Designing a minibinder against shikimate kinase

The site on this Paenibacillaceae shikimate kinase mixes basic and acidic side chains with glycine-rich loops and scattered nonpolar patches. A binder has to cover the greasy surfaces while finding partners for the polar groups it shields from water. The starting design is a 70-residue, three-helix minibinder. All structures and binding outcomes here are computed, not measured.

Target sequence: MKGRNVVLIGPMGTGKSTVGKALAEKLGWTFIDTDAVIEKKAGATIPAIFAQQGEPAFRSLESETIVEALQGEQRIVSTGGGAVLAEQNRDAMKAGGFVVALRATEETIISRVGNDDNRPLLQGNAAERVRRLLEERKHAYDFADAMVDTTDKPVEDIVEWIASRLPGGEA

Starting binder: MSAEEEEREARARERRIELAEELTEVIEAGDEEAFREVMEELRGAPGREVSDGLLEYAQDKFYELRQAQQ

Here is the predicted structure of the unmutated complex.
Amino acid sequence: MKGRNVVLIGPMGTGKSTVGKALAEKLGWTFIDTDAVIEKKAGATIPAIFAQQGEPAFRSLESETIVEALQGEQRIVSTGGGAVLAEQNRDAMKAGGFVVALRATEETIISRVGNDDNRPLLQGNAAERVRRLLEERKHAYDFADAMVDTTDKPVEDIVEWIASRLPGGEA
Amino acid sequence: MSAEEEEREARARERRIELAEELTEVIEAGDEEAFREVMEELRGAPGREVSDGLLEYAQDKFYELRQAQQ
């Protein structure tokens, strides 16, 4: 049943963890961060998994974690920005929950991850790398059941909007 | 396939492991200056770059941590 879980998808800088925790609190549901579960399953941090085993190993653990997280009920499942790139993950998300995409403008995302104080984290080639990543993914989240733009919105408003959209559900 | 290529790849792997440890530590500490320095190194020379997946993870995790501390 779609309303038994919520899956949060979206690119970096959209507040998936923040919104997810607040939504879980509002509904009395469990918040699950798939990245944290991946680290627990692997016995290693995500950067260590990438460095030692590579991205394919991380993506395999990610797919397993998504399936496992969605076998329960009353869970808010936050996912990494690239989780949606695998078709099997998209299928598991749609079968296991109500999929909500968090969005923000490219400029907002870059501002949020950039930390600018005259020595920005993202400048020159790095900023273009992030822009290219966001452009490549501009349609990756379109399969979602609902989409909400988080630009300049209080977390409480986003959470209320999502709760009002839950199928068969409670506000 | 050459011994020289194998040695170069081993050094690159060791550097990636070292950066992964630094990245984990700076994210957990919430140290903006240190995070900036690690991210600058992640833009390094070809052959030593981290994947887009790791870069995306790091940027998002640091943002979420900073947002929670605000």

Mutated residues always belong to the binder. The running best is initially the starting design.

1. This variant has isoleucine in place of Phe35, aspartate in place of Ser51 and glutamate in place of Leu54. On the target, Phe35 rests against Leu121, Ser51 hydrogen-bonds to Glu55, and Leu54 covers Pro47 and Phe50. The model suggests that the mutations leave affinity far lower than before. No reliable pose emerges, plausibly because one new acid faces another acid and the other faces a nonpolar patch.

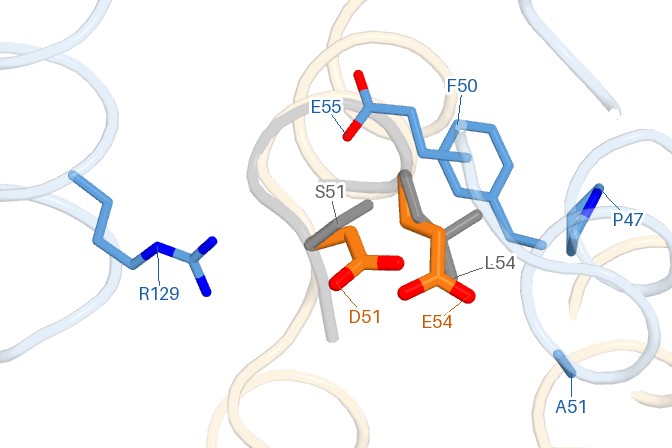
Aspartate in place of Ser51 and glutamate in place of Leu54 near target Pro47, Phe50 and Glu55, with old side chains gray, new ones orange and target residues blue. In every panel, a dashed line is a polar contact in that particular model; the text follows the consensus of the predictions, so the two can differ.

2. Valine goes in place of Thr24, tryptophan in place of Arg36, and glutamate in place of both Gly47 and Asp60. Thr24 hydrogen-bonds to target Thr45, and Gly47 has no lasting contact. Arg36 pairs with target Asp117 and bonds to the backbone of Arg119, close to its like charge. Asp60 meets target Met12, Gly13 and Lys16. The variant is predicted to bind more tightly and becomes the running best. Val24 touches target Thr45 and Pro47, and Trp36 lies against target Leu122 and Ala126. Glu60 keeps the Lys16 salt bridge and moves its backbone bond to target Gly81. Added nonpolar contact may help, though no mutation is tested alone.

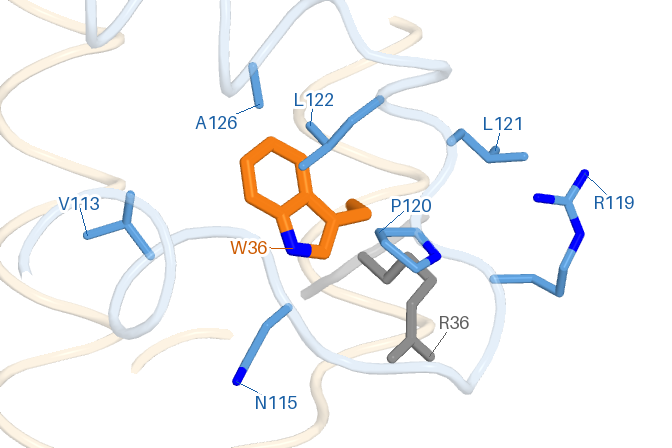
Tryptophan in place of Arg36, with target Arg119, Leu121, Leu122 and Ala126.

3. Arginine goes in place of Tyr57, phenylalanine in place of Tyr63 and glutamate in place of Arg66, all in helix 3. On the target, Tyr57 contacts Asp35, Ile46 and Pro47, while Tyr63 lies against Arg112 and bonds to the Val113 backbone. Arg66 has no regular partner. With these mutations, the binder is predicted to bind much less tightly. The complex cannot be placed reliably; losing one tyrosine's ring and the other's hydroxyl may be responsible.

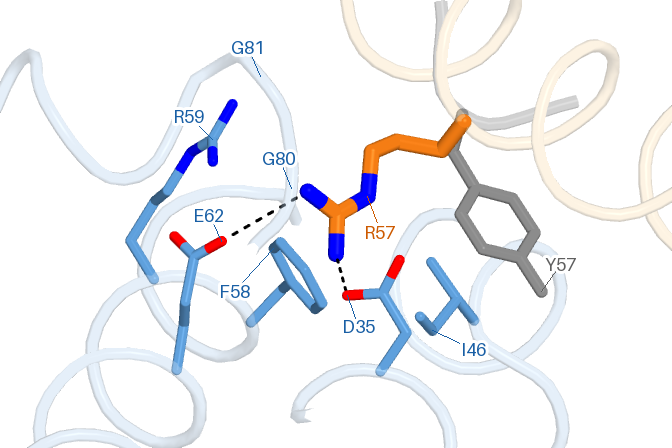
Arginine in place of Tyr57, with target Asp35, Ile46 and Arg59.

4. This variant has lysine in place of both Arg13 and Arg43, tryptophan in place of Tyr63 and leucine in place of Glu64. Arg13, Tyr63 and Glu64 hydrogen-bond to target Gln52, Val113 and Ser17 respectively, and Arg43 sits near target Arg129. Here the mutations sharply lower predicted binding. The binder shifts, those hydrogen bonds vanish, and its Glu60 loses target Lys16 and Gly81. The loss of polar anchors is a likely cause.

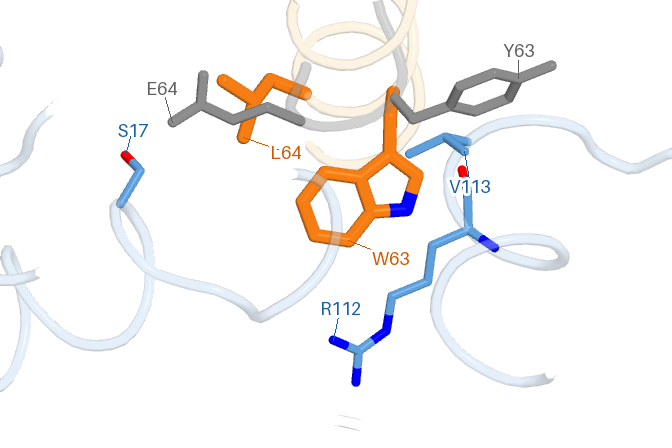
Tryptophan in place of Tyr63 and leucine in place of Glu64, with target Ser17, Arg112 and Val113.

5. Histidine goes in place of Glu40, and aspartate in place of both Leu55 and Glu60. Glu40 and Leu55 graze target Leu121 and Arg129 respectively, while Glu60 reaches target Met12, Lys16 and Gly81. Introduced into the running best, the mutations produce a predicted loss in binding. Asp55 gains a salt bridge to Arg129, but Asp60 retains only Met12. The shorter acid may reach poorly here, although it paired with Lys16 in the starting design.

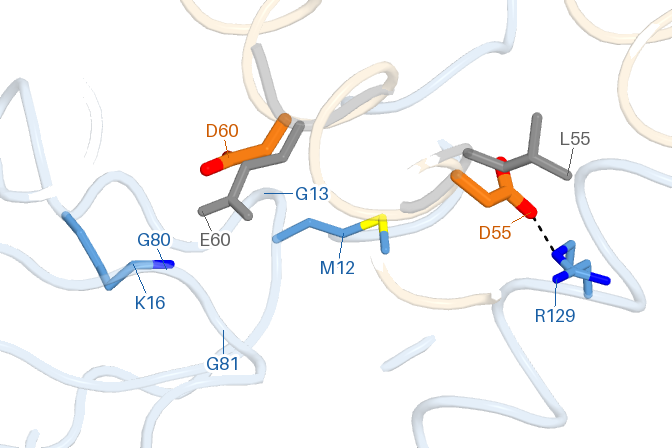
Aspartate in place of Glu60 and Leu55, with target Met12, Lys16, Gly81 and Arg129.

6. Tyrosine goes in place of both Arg11 and Phe62, neither of which holds a contact with the target. Grafting the pair onto the running best greatly loosens its predicted grip. The binder adopts another pose, with Tyr11 against target Gly13, Gly15 and Arg112. The new ring may favor a competing arrangement in this particular background.

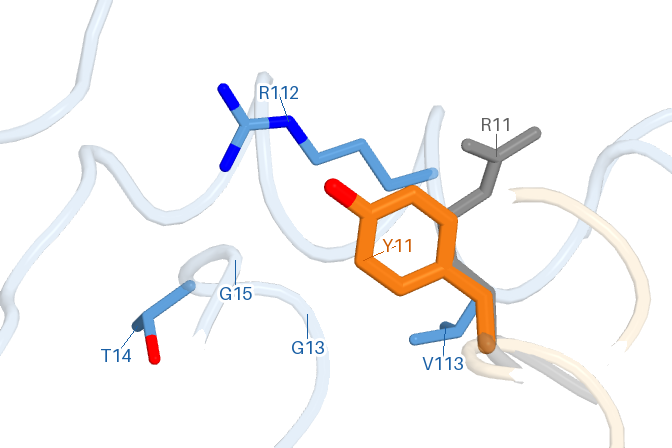
Tyrosine in place of Arg11, with target Gly13, Gly15 and Arg112, and the old binder overlaid on the new pose.

7. Aspartate goes in place of Ile17, and alanine in place of both Glu60 and Glu64. Ile17 touches target Gln52, Glu60 pairs with target Lys16, and Glu64 bonds to target Ser17. The model suggests that affinity ends up far lower than before. It finds no dependable pose, perhaps because alanine can replace neither carboxylate's polar bonds.

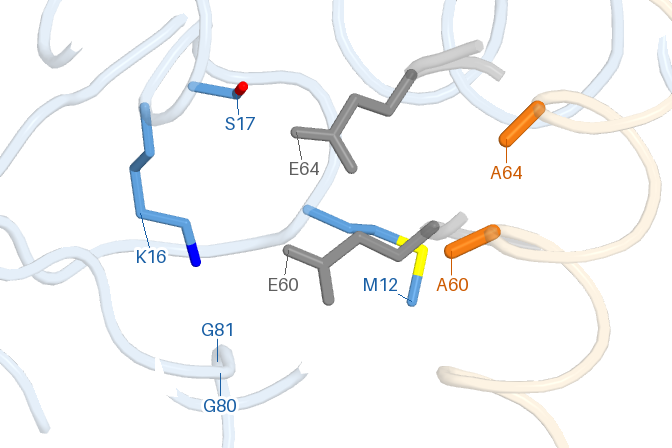
Alanine in place of Glu60 and Glu64, with target Met12, Lys16 and Ser17.

8. This variant has tryptophan in place of Arg16, threonine in place of Glu40, methionine in place of Gly53 and isoleucine in place of Tyr63. On the target, Arg16 bonds to the Ala51 backbone, Glu40 brushes Leu121, Gly53 sits just beside Phe50, Glu55 and Arg59, and Tyr63 meets Arg112 and Val113. The variant is expected to bind far less tightly than the running best. Its placement is uncertain. Methionine may crowd the space that glycine leaves, and Tyr63 is again missing.

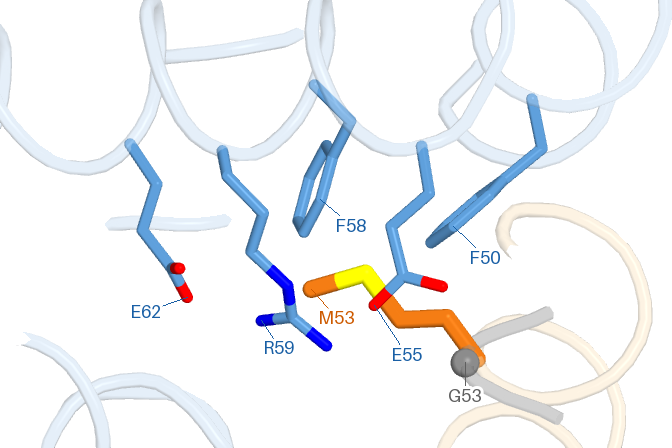
Methionine in place of Gly53, overlaid on the earlier pose beside target Phe50, Glu55 and Arg59.

9. Leucine goes in place of Arg16, arginine in place of Ala20, tyrosine in place of Leu23 and alanine in place of Glu37. Arg16 contacts target Ala51, Ala20 and Leu23 sit against target Pro47, and Glu37 grazes target Leu121. With these mutations, the modelled binder appears to bind much less tightly. No convincing complex forms, possibly because the larger side chains cannot fit around the proline.

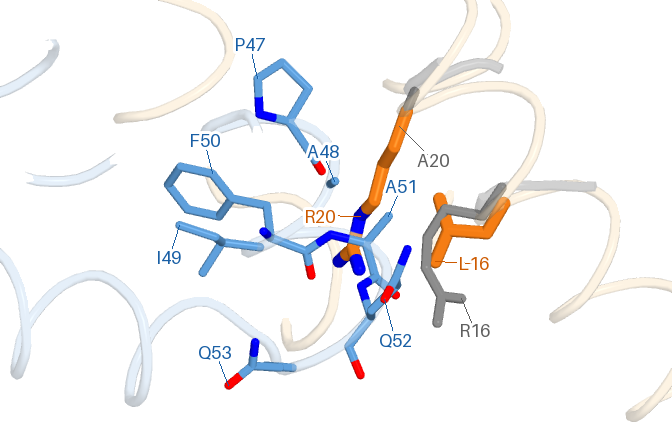
Arginine in place of Ala20 and leucine in place of Arg16, overlaid on the earlier pose beside target Pro47, Ala51 and Gln52.

10. This variant has leucine in place of Glu32, arginine in place of Trp36, alanine in place of Glu40 and phenylalanine in place of Leu54. Glu32 has no partner. On the target, Trp36 covers Leu122 and Ala126, Glu40 skims Leu121, and Leu54 covers Pro47 and Phe50. Here the mutations lower predicted binding steeply. The binder docks differently: Arg36 holds no contact, and Phe54 trades target Phe50 for Ala51. Disturbing both nonpolar patches may explain the drop.

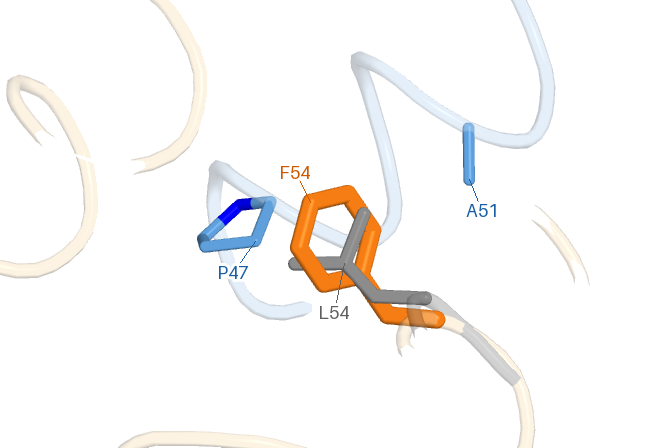
Phenylalanine in place of Leu54, with target Pro47 and Ala51, and the old binder overlaid on the new pose.

11. Lysine goes in place of Glu14 and arginine in place of Glu25, two helix 1 residues with no lasting target contact. Introduced into the running best, they produce a predicted gain in binding and are carried forward. Neither new residue engages the target. Elsewhere, binder Trp36 reaches target Gly114, and binder Arg43 bonds to the target's Val113 backbone and no longer sits near Arg129. The effect seems indirect, perhaps through the binder's reduced negative charge.

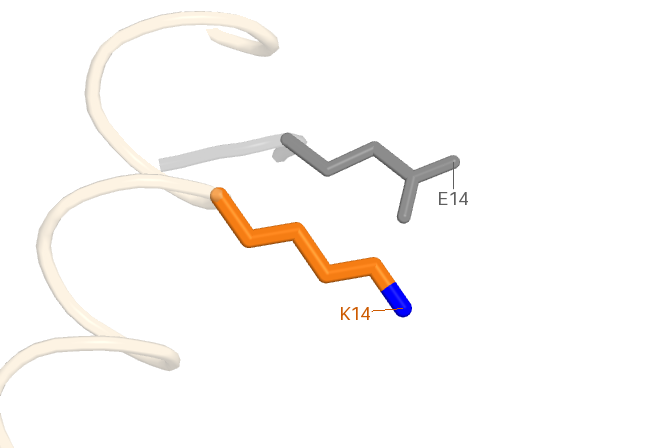
Lysine in place of Glu14, with no target residue near enough to draw.

12. Tyrosine again goes in place of Arg11 and Phe62. Arg11 still has no partner, but Phe62 now touches target Val113. Grafting the pair onto this running best leaves its predicted grip about unchanged, and the pair is not kept. Tyr11 stays free and Tyr62 preserves the Val113 contact. The contrast with variant 6 suggests that the background matters.

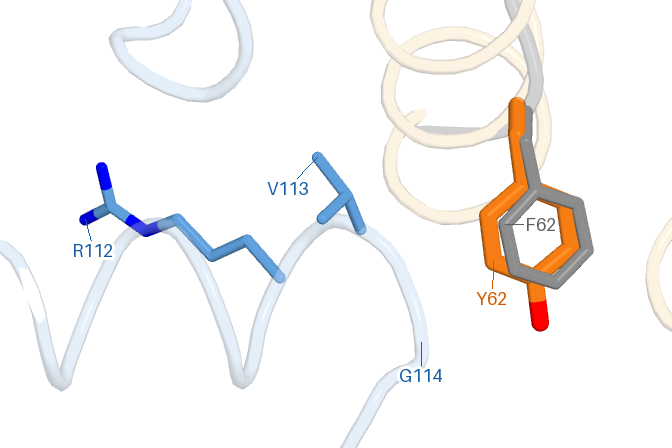
Tyrosine in place of Phe62, with target Arg112, Val113 and Gly114.

13. Aspartate goes in place of Val24, arginine in place of Gly44 and tyrosine in place of Phe62. Val24 touches target Thr45 and Pro47, Gly44 has no partner, and Phe62 touches target Val113. The model suggests that affinity is higher than before, making this the running best. Asp24 keeps valine's contacts and adds a hydrogen bond to Thr45, while Tyr62 stays on Val113 and Arg44 finds no partner. The added bond is a plausible contributor, but is not isolated.

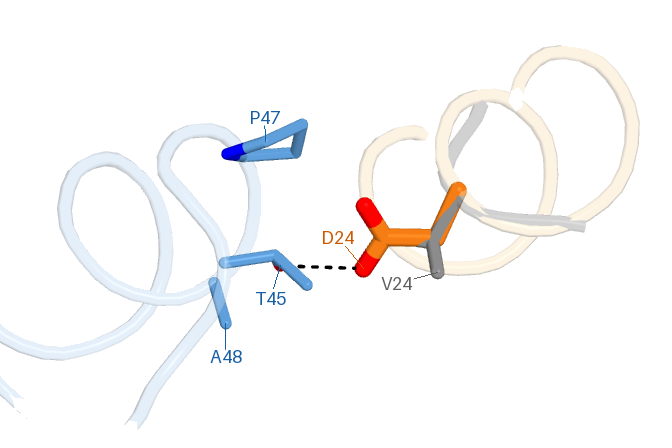
Aspartate in place of Val24, with target Thr45, Pro47 and Ala48.

14. Asparagine goes in place of Leu42 and tryptophan in place of Tyr57. Leu42 grazes target Arg129, and Tyr57 lies against target Asp35, Ile46 and Pro47. The variant is predicted to bind far less tightly than the running best. Trp57 hydrogen-bonds to Asp35, but the pose slips, and binder Arg43 and Ala45 lose their bonds to target Val113 and Arg129. The larger ring may displace the binder, or asparagine may unsettle helix 2.

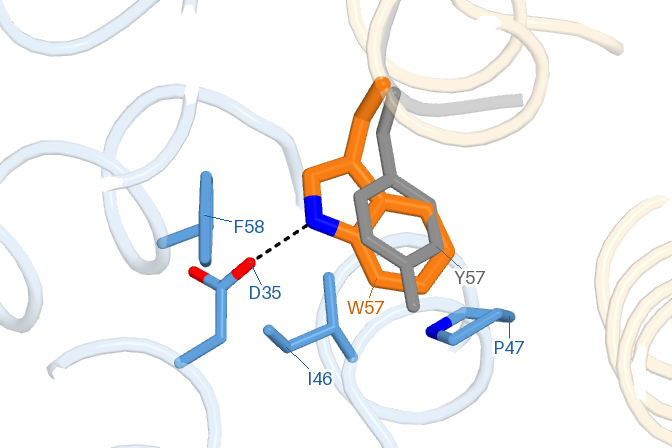
Tryptophan in place of Tyr57, with target Asp35, Ile46 and Pro47, and the old binder overlaid on the new pose.

15. This variant has isoleucine in place of Glu37, valine in place of Glu47, tyrosine in place of Leu54 and serine in place of Glu56. Glu37 has no partner. On the target, Glu47 brushes Arg129, Leu54 covers Pro47 and Phe50, and Glu56 touches Met12, Gly81 and Leu133 while pairing with Arg137. With these mutations, the binder is predicted to bind much less tightly. Tyr54 keeps leucine's partners, but Ser56 manages only a hydrogen bond to Arg137. Losing glutamate's length and charge is a likely cause.

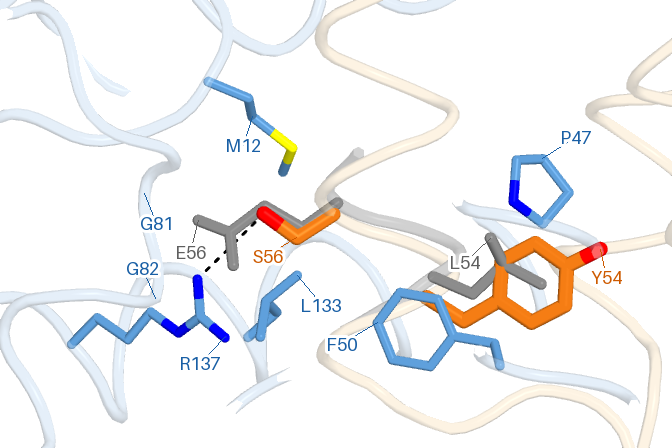
Serine in place of Glu56 and tyrosine in place of Leu54, with target Met12, Pro47, Phe50, Leu133 and Arg137.

The best design overall is variant 13, which also carries mutations from variants 2 and 11. It is predicted to bind far better than the start, with a confidently modelled interface.

Final binder: MSAEEEEREARARKRRIELAEELDRVIEAGDEEAFWEVMEELRRAPEREVSDGLLEYAQEKYYELRQAQQ

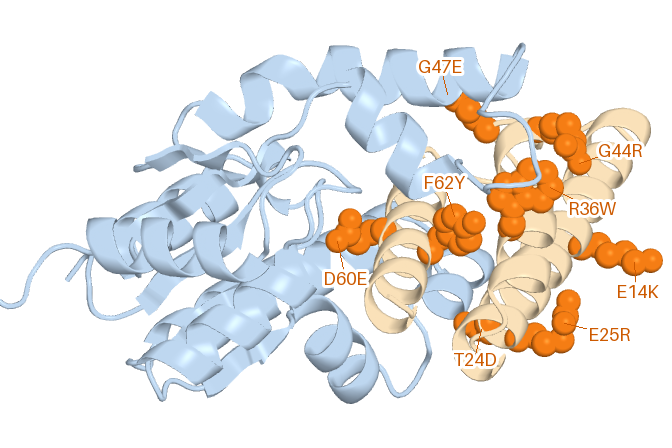
The final complex, with the target pale blue, the binder pale orange and side chains that differ from the start as orange spheres.

The predictions favor an interface carried by binder helix 3, with acids facing the target's basic and polar groups. Binder Asp52 and Glu56 pair with target Arg129 and Arg137, and binder Glu64 meets target Ser17. Binder Glu60 lies against target Met12 and bonds to the Gly13 backbone, though its Lys16 salt bridge is absent from the final model.

Around target Pro47, the favored binder residues are compact, nonpolar Ala20, Leu23 and Leu54, with Tyr57 alongside and Asp24 bonding to target Thr45. Along target Arg112 to Gly114, they are large side chains that can pack or donate hydrogen bonds: Trp36, Arg43, Tyr62, Tyr63 and Arg66.

The predictions argue against shortening the binder's acids at 56, 60 and 64, adding bulk at 20, 23 or 53, and replacing Leu54, Tyr57 or Tyr63. Each of these warnings rests on variants with several mutations, so the blame on any one position remains an inference.